FlgC from Xanthomonadales is a rod protein of the bacterial flagellar basal body. The site considered here combines a helical surface near its N-terminus with a strand and the loop that follows it.

Target sequence: MAIDSILDTVRAGMSQERLRLEAASRNIANANTALPVGVEAQRWQMTVGKDFSAQLQAVPTPTREVSDPGHPLADTEGFVRYARVDMVQEMTTLMTASRGYEANVRSFNLLRGMTLRALDIGAK

The starting design is a helical minibinder of 81 residues: MKLTKEQRMILELQHANYERQLAANGELMIEEAREARKEIVKLLREAIDSPDPREAVEKLIEILEKHNGAQSVIDFFKSIL

Here is the predicted structure of the unmutated complex.
Amino acid sequence: MAIDSILDTVRAGMSQERLRLEAASRNIANANTALPVGVEAQRWQMTVGKDFSAQLQAVPTPTREVSDPGHPLADTEGFVRYARVDMVQEMTTLMTASRGYEANVRSFNLLRGMTLRALDIGAK
Amino acid sequence: MKLTKEQRMILELQHANYERQLAANGELMIEEAREARKEIVKLLREAIDSPDPREAVEKLIEILEKHNGAQSVIDFFKSIL
Repeated sequence: MAIDSILDTVRAGMSQERLRLEAASRNIANANTALPVGVEAQRWQMTVGKDFSAQLQAVPTPTREVSDPGHPLADTEGFVRYARVDMVQEMTTLMTASRGYEANVRSFNLLRGMTLRALDIGAK
Repeated sequence: MKLTKEQRMILELQHANYERQLAANGELMIEEAREARKEIVKLLREAIDSPDPREAVEKLIEILEKHNGAQSVIDFFKSIL
């Protein structure tokens, strides 16, 4: 019971970091995908809602425009639209979320060590 | 009422876990969730440091129930009372 409470809190932290990694990966993968005319640019982010659950959410993001009149998705003025992705920020998120995930794994291993010590005491 | 050594250790671990989540991802929490987490961190410290943790623990249960917190965490706090 008491151990389960810590395991659940650790699992929540791991979920947050895993979803941060997923959001950053999606944004990086989509950074050079041209947007059809009239389509709103979106980026992914992890959010924690009021029920403390972590989830991926698509949110509006600015666009960048590139002059490419021959592109199939160019508008009437010859511009192709892309989601504006801050690549430095997204790659920073990959690194910090990976480190945050490892911190949760270390907390889990500490709990496992505590559980093993409690079992050793009880077994003896 | 007093905390057992085991209960105190579990409260310290929960304090560290919630504080780490808030420090790492507080900006990604909606305001309501962030404020609830800040209050949880505060109440955990109060329960740990107080000669009588009853009021702080009761408030922890209320916040977690309001936000559909993990039942195992709620059950642990109830077991202290």

All structures and binding effects here are computed rather than measured. Each step makes swaps in the baseline, the best design so far. Residues belong to the binder unless marked as the target's.

Step 1 swaps tyrosine 18 to leucine in the first helix. In silico, affinity falls far below the baseline. Tyr18 only grazes target Thr9, yet the variant has no reliable docking pose. So faint a contact does not explain the loss.

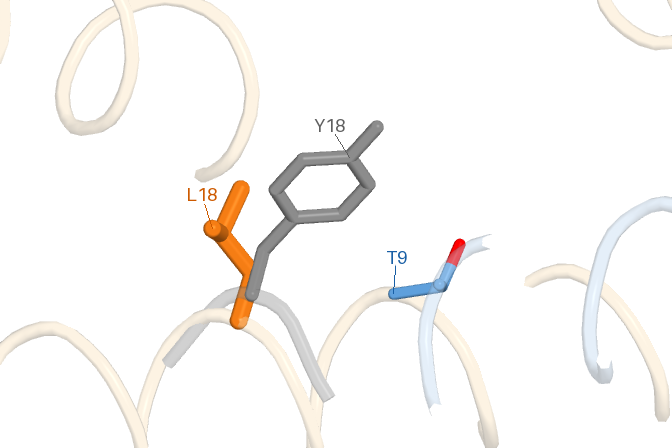
Tyrosine 18 to leucine, overlaid on the earlier pose near target Thr9, with the old side chain gray, the new orange and the target blue. In every panel, a dashed line is a polar contact in that particular model; the text goes by what most predictions agree on, which may be fewer bonds.

Step 2 swaps glutamine 14 to histidine and isoleucine 30 to valine, leaving a stronger predicted binder. In the first helix, His14 keeps hydrogen bonds to target Ser5 and Thr9 and packs against Ser5 as well as target Ile6. In the following loop, Val30 preserves the backbone hydrogen bond to target Val48. The ring may fit more snugly, but neither swap is tested alone. Both enter the baseline.

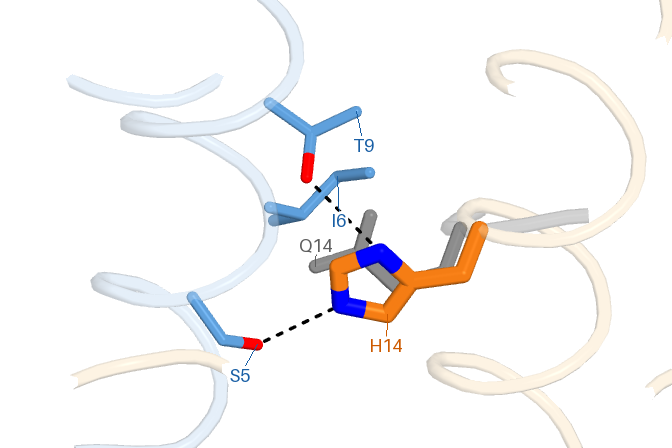
Glutamine 14 to histidine, with target Ser5, Ile6 and Thr9.

Step 3 swaps leucine 28 to lysine and glutamate 32 to aspartate. The predicted verdict is a badly impaired binder. Leu28 lies against target Arg20 and Met46, and Glu32 against target Lys50, whereas the variant cannot be placed with confidence. A lysine beside arginine may bring charge repulsion.

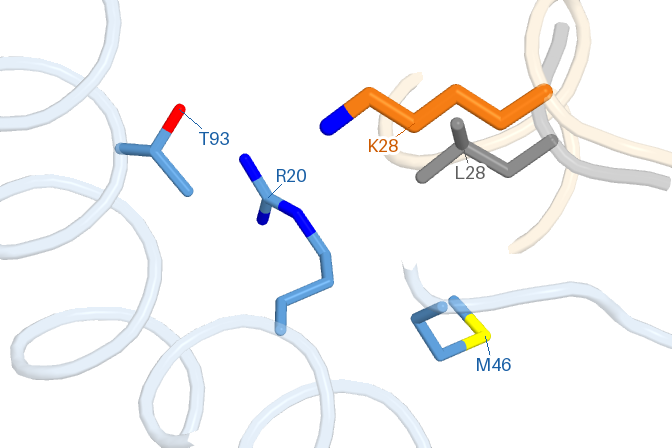
Leucine 28 to lysine, overlaid near target Arg20, Met46 and Thr93.

Step 4 swaps methionine 29 to valine, and computed affinity drops steeply. Met29 rests on target Val48, between residues whose backbones bond to that strand. Valine yields no dependable pose, perhaps because a short, β-branched side chain suits this loop poorly.

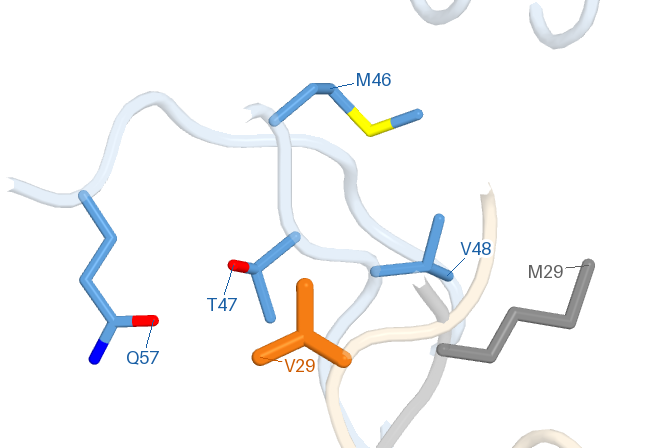
Methionine 29 to valine, overlaid near target Met46, Thr47 and Val48.

Step 5 swaps alanine 36 to leucine and valine 73 to serine, leaving a much weaker predicted binder. In the second helix, Leu36 keeps contact with target Phe52 and adds target Lys50. In the fourth, Ser73 gives up valine's packing on target Ser5. His14 and Gln21 also lose hydrogen bonds to target Thr9, suggesting a shifted interface.

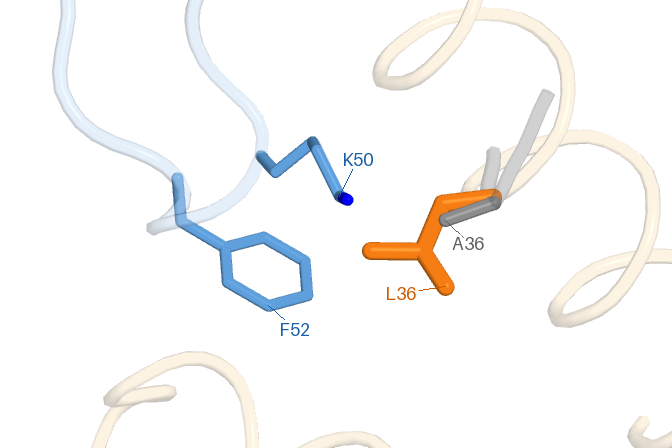
Alanine 36 to leucine, with target Lys50 and Phe52.

Step 6 swaps glutamate 6 to threonine and serine 79 to tyrosine. The computed verdict is severe impairment, with no trustworthy pose. Glu6 only brushes target Ala2 and Ser79 has no lasting target contact, so the interface offers no explanation.

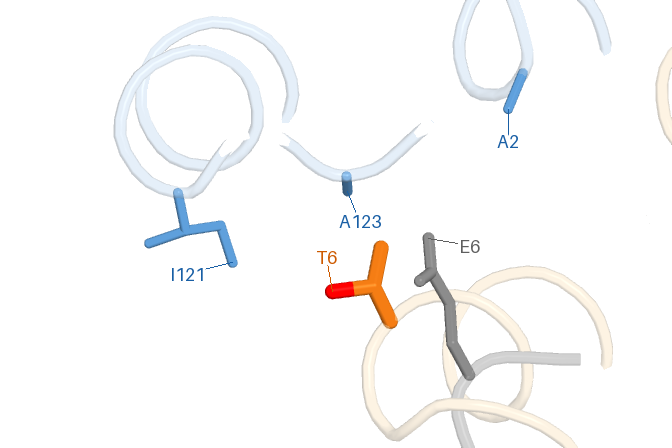
Glutamate 6 to threonine, with target Ala2, Ile121 and Ala123.

Step 7 swaps alanine 33 to phenylalanine, and modelled affinity declines sharply. Ala33, in the second helix, sits against target Phe52. The variant finds no convincing pose, probably because a ring cannot fit where a methyl group does.

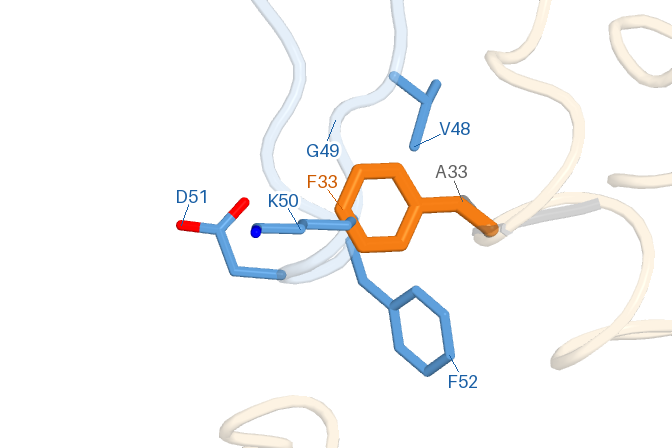
Alanine 33 to phenylalanine, overlaid near target Val48 through Phe52.

Step 8 swaps arginine 37 to glutamine, giving a stronger predicted binder and a new baseline. Arg37, further along the second helix, hardly reaches target Gln16 and Phe52, while Gln37 settles against Phe52. A shorter, neutral side chain may be easier to accommodate beside that ring.

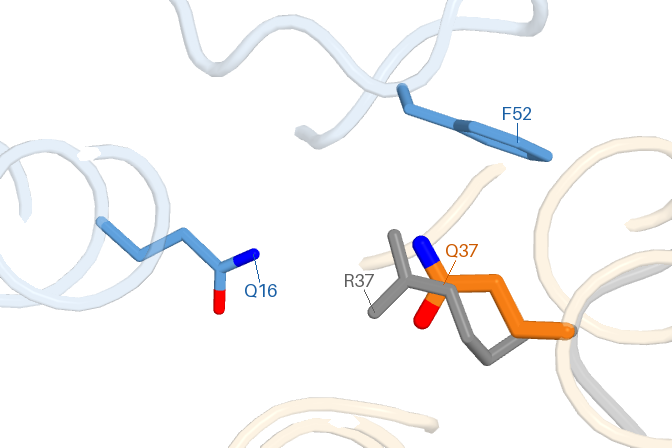
Arginine 37 to glutamine, with target Gln16 and Phe52.

Step 9 swaps asparagine 17 to lysine and leucine 28 to tryptophan. The predicted verdict is an equivalent binder, so the baseline stands. Lys17 trades contacts with target Ile6 and Thr9 for packing on target Val10 and a hydrogen bond to target Ser107. Trp28 keeps its backbone bond but loses target Arg20. Gains and losses may cancel.

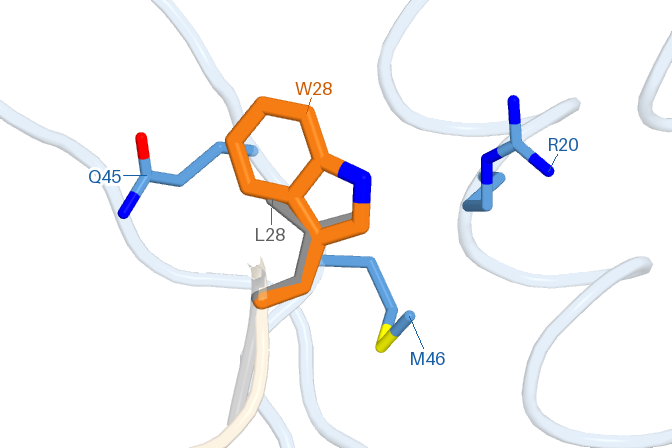
Leucine 28 to tryptophan, with target Arg20, Gln45 and Met46.

Step 10 swaps asparagine 17 to serine and methionine 29 to phenylalanine. In silico, affinity improves, and both are carried forward. Ser17 largely withdraws from the target, while Phe29 retains target Val48 and also reaches target Gln16. A ring bridging strand and helix is a plausible benefit, though its effect is not isolated. The gain comes despite Gln37 leaving target Phe52 and binder Arg20 losing its hydrogen bond to target Asn104.

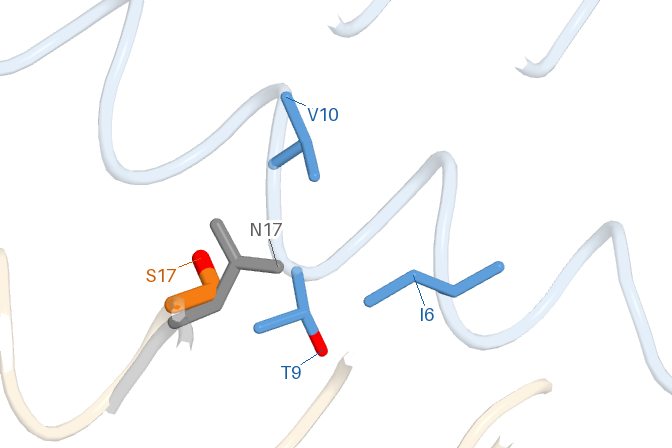
Asparagine 17 to serine, with target Ile6, Thr9 and Val10.

Step 11 swaps phenylalanine 29 back to methionine and histidine 67 to glutamine, leaving a weaker predicted binder. Met29 no longer reaches target Gln16. In the third helix, Gln67 still touches target Phe52 but lacks histidine's hydrogen bond to the backbone of target Lys50. Either loss could matter.

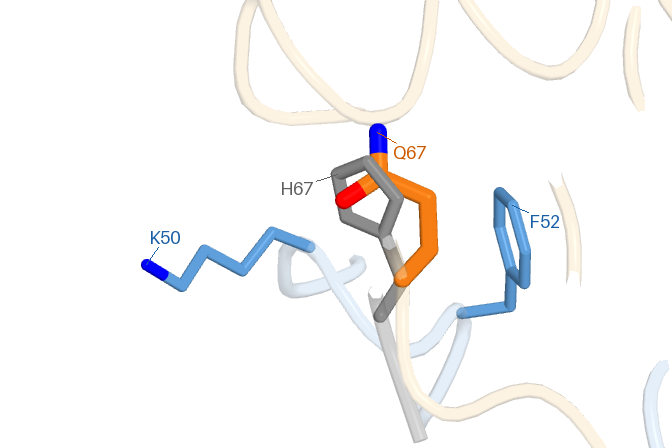
Histidine 67 to glutamine, with target Lys50 and Phe52.

Step 12 swaps histidine 14 to leucine. The computed verdict is a tie, and His14 stays. Leucine covers target Ser5, Ile6 and Thr9 without histidine's hydrogen bonds, while Ser17 gains one to Thr9. Packing and a neighbouring bond apparently compensate.

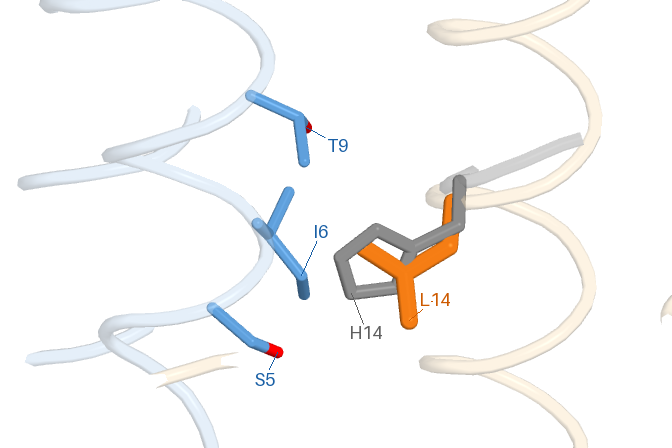
Histidine 14 to leucine, with target Ser5, Ile6 and Thr9.

Step 13 swaps tyrosine 18 to phenylalanine. Modelled affinity is on par with the baseline, which is retained. Tyr18 by now packs against target Thr9, and phenylalanine does likewise. Given leucine's result, the ring seems to matter more than the hydroxyl.

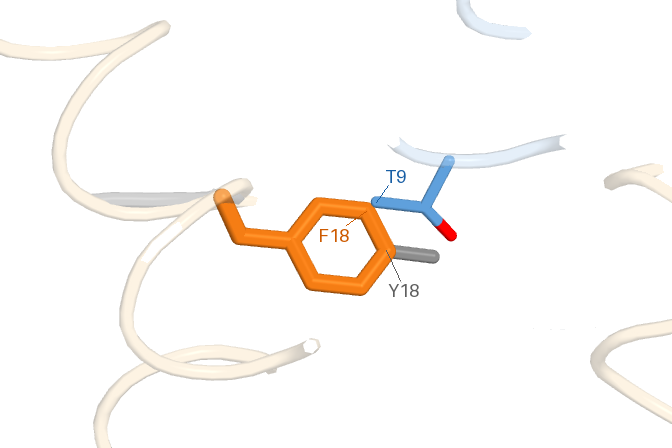
Tyrosine 18 to phenylalanine, with target Thr9.

Step 14 swaps leucine 28 to valine and isoleucine 40 to glutamine, leaving a far weaker predicted binder. At the end of the first helix, Val28 keeps target Met46 but falls short of target Arg20 and Gln45. In the second, Gln40 still meets target Phe52, but with a polar side chain. Both may weaken hydrophobic packing.

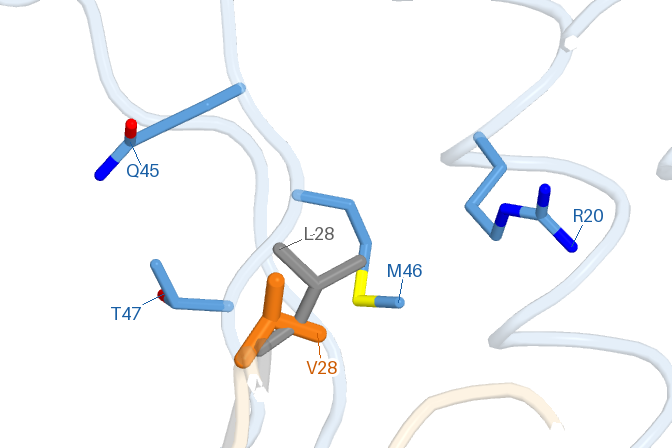
Leucine 28 to valine, with target Arg20, Gln45 and Met46.

Step 15 swaps leucine 13 to tryptophan and leucine 28 to tyrosine. The predicted verdict is an impaired binder. In the first helix, Trp13 keeps target Ile6 and adds target Leu111. However, Tyr28 loses target Gln45, and Phe76 leaves target Ser5. Added bulk may disturb the existing fit.

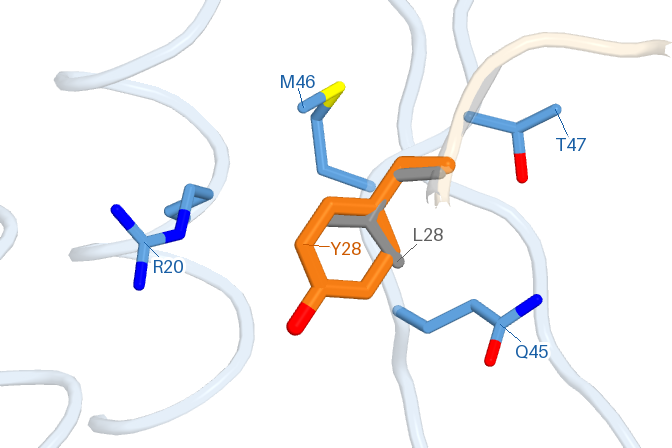
Leucine 28 to tyrosine, with target Arg20, Gln45 and Met46.

Step 16 swaps glutamate 32 to lysine and phenylalanine 76 to glutamine. Computed affinity falls sharply, and no reliable pose emerges. The first swap puts a positive charge near target Lys50, and the second removes the fourth helix's ring from target Ala2 and Ser5. Either could be responsible.

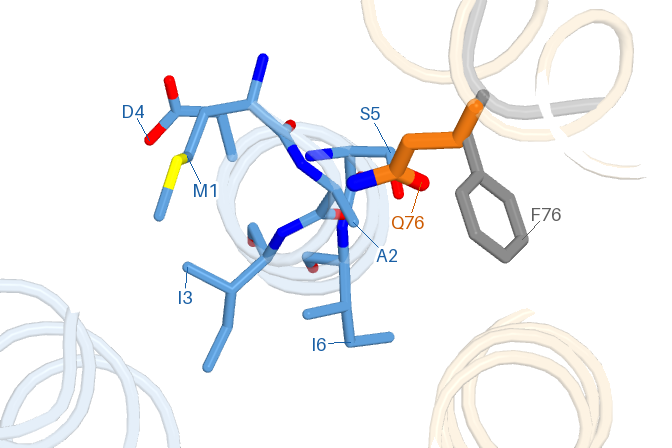
Phenylalanine 76 to glutamine, overlaid near target Met1 through Ile6.

Step 17 swaps alanine 33 to tryptophan, giving a much weaker predicted binder. Alanine nestles against target Lys50 and Phe52, but the variant cannot be docked confidently. As with phenylalanine, crowding is the likely cause.

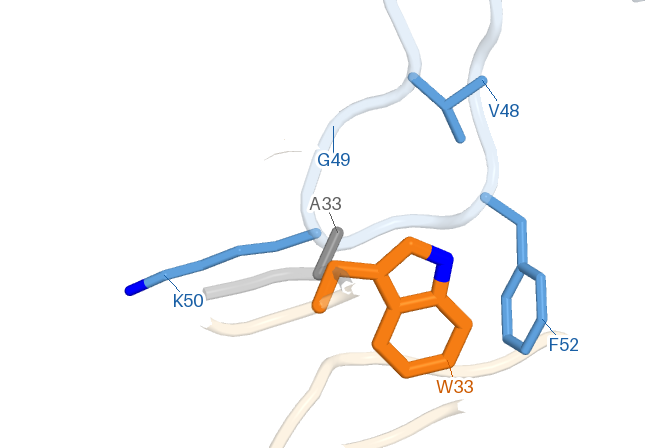
Alanine 33 to tryptophan, with target Val48, Gly49, Lys50 and Phe52.

Step 18 swaps alanine 36 to tryptophan. The modelled verdict is a greatly impaired binder. Trp36 touches target Phe52 as alanine does, but Ala33 loses its own contact with that ring. The indole may wedge the surfaces apart.

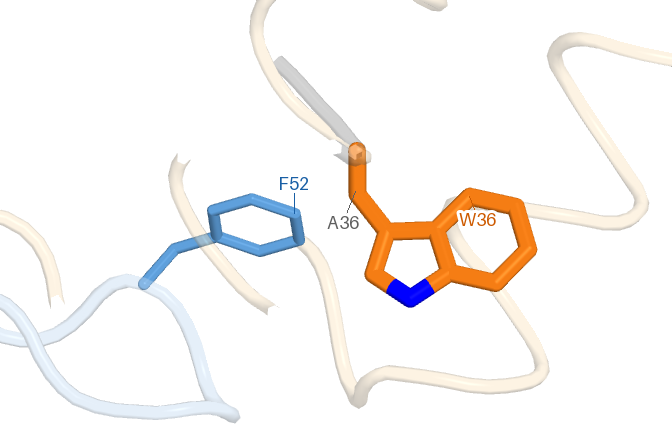
Alanine 36 to tryptophan, with target Phe52.

The best design is the baseline from step 10, carrying His14, Ser17, Phe29, Val30 and Gln37. Its interface is confidently modelled, and it is predicted to bind far better than the start.

Final sequence: MKLTKEQRMILELHHASYERQLAANGELFVEEAREAQKEIVKLLREAIDSPDPREAVEKLIEILEKHNGAQSVIDFFKSIL

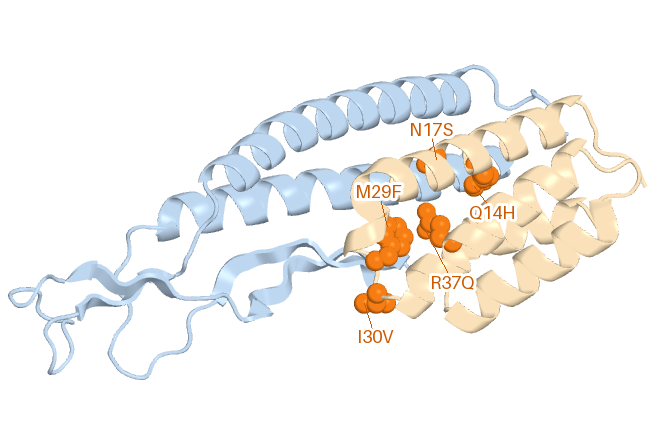
The final complex, with the target pale blue, the binder pale orange and side chains that differ from the start as orange spheres.

The predictions favor a binder that holds FlgC's helix, strand and loop together. Along the target helix, position 14 accepts histidine or leucine, and position 18 appears to need an aromatic ring. Gln21, Asn25 and Ser72 supply hydrogen bonds, although they are never varied, while Leu13, Val73 and Phe76 supply packing. At the strand, the backbones of Leu28 and Val30 bond to target Val48, and the best design places phenylalanine between them, paired with a small serine at 17. Around target Phe52, the predictions favor alanines at 33 and 36, supported by Ile40 and His67, with glutamine preferred to arginine at 37.

The clearest things to avoid are bulk at 33 or 36, leucine at 18 and valine at 29. Paired swaps also argue, less firmly, against lysine at 28 or 32, near the target's positive charges, and against polar replacements at 40, 73 and 76.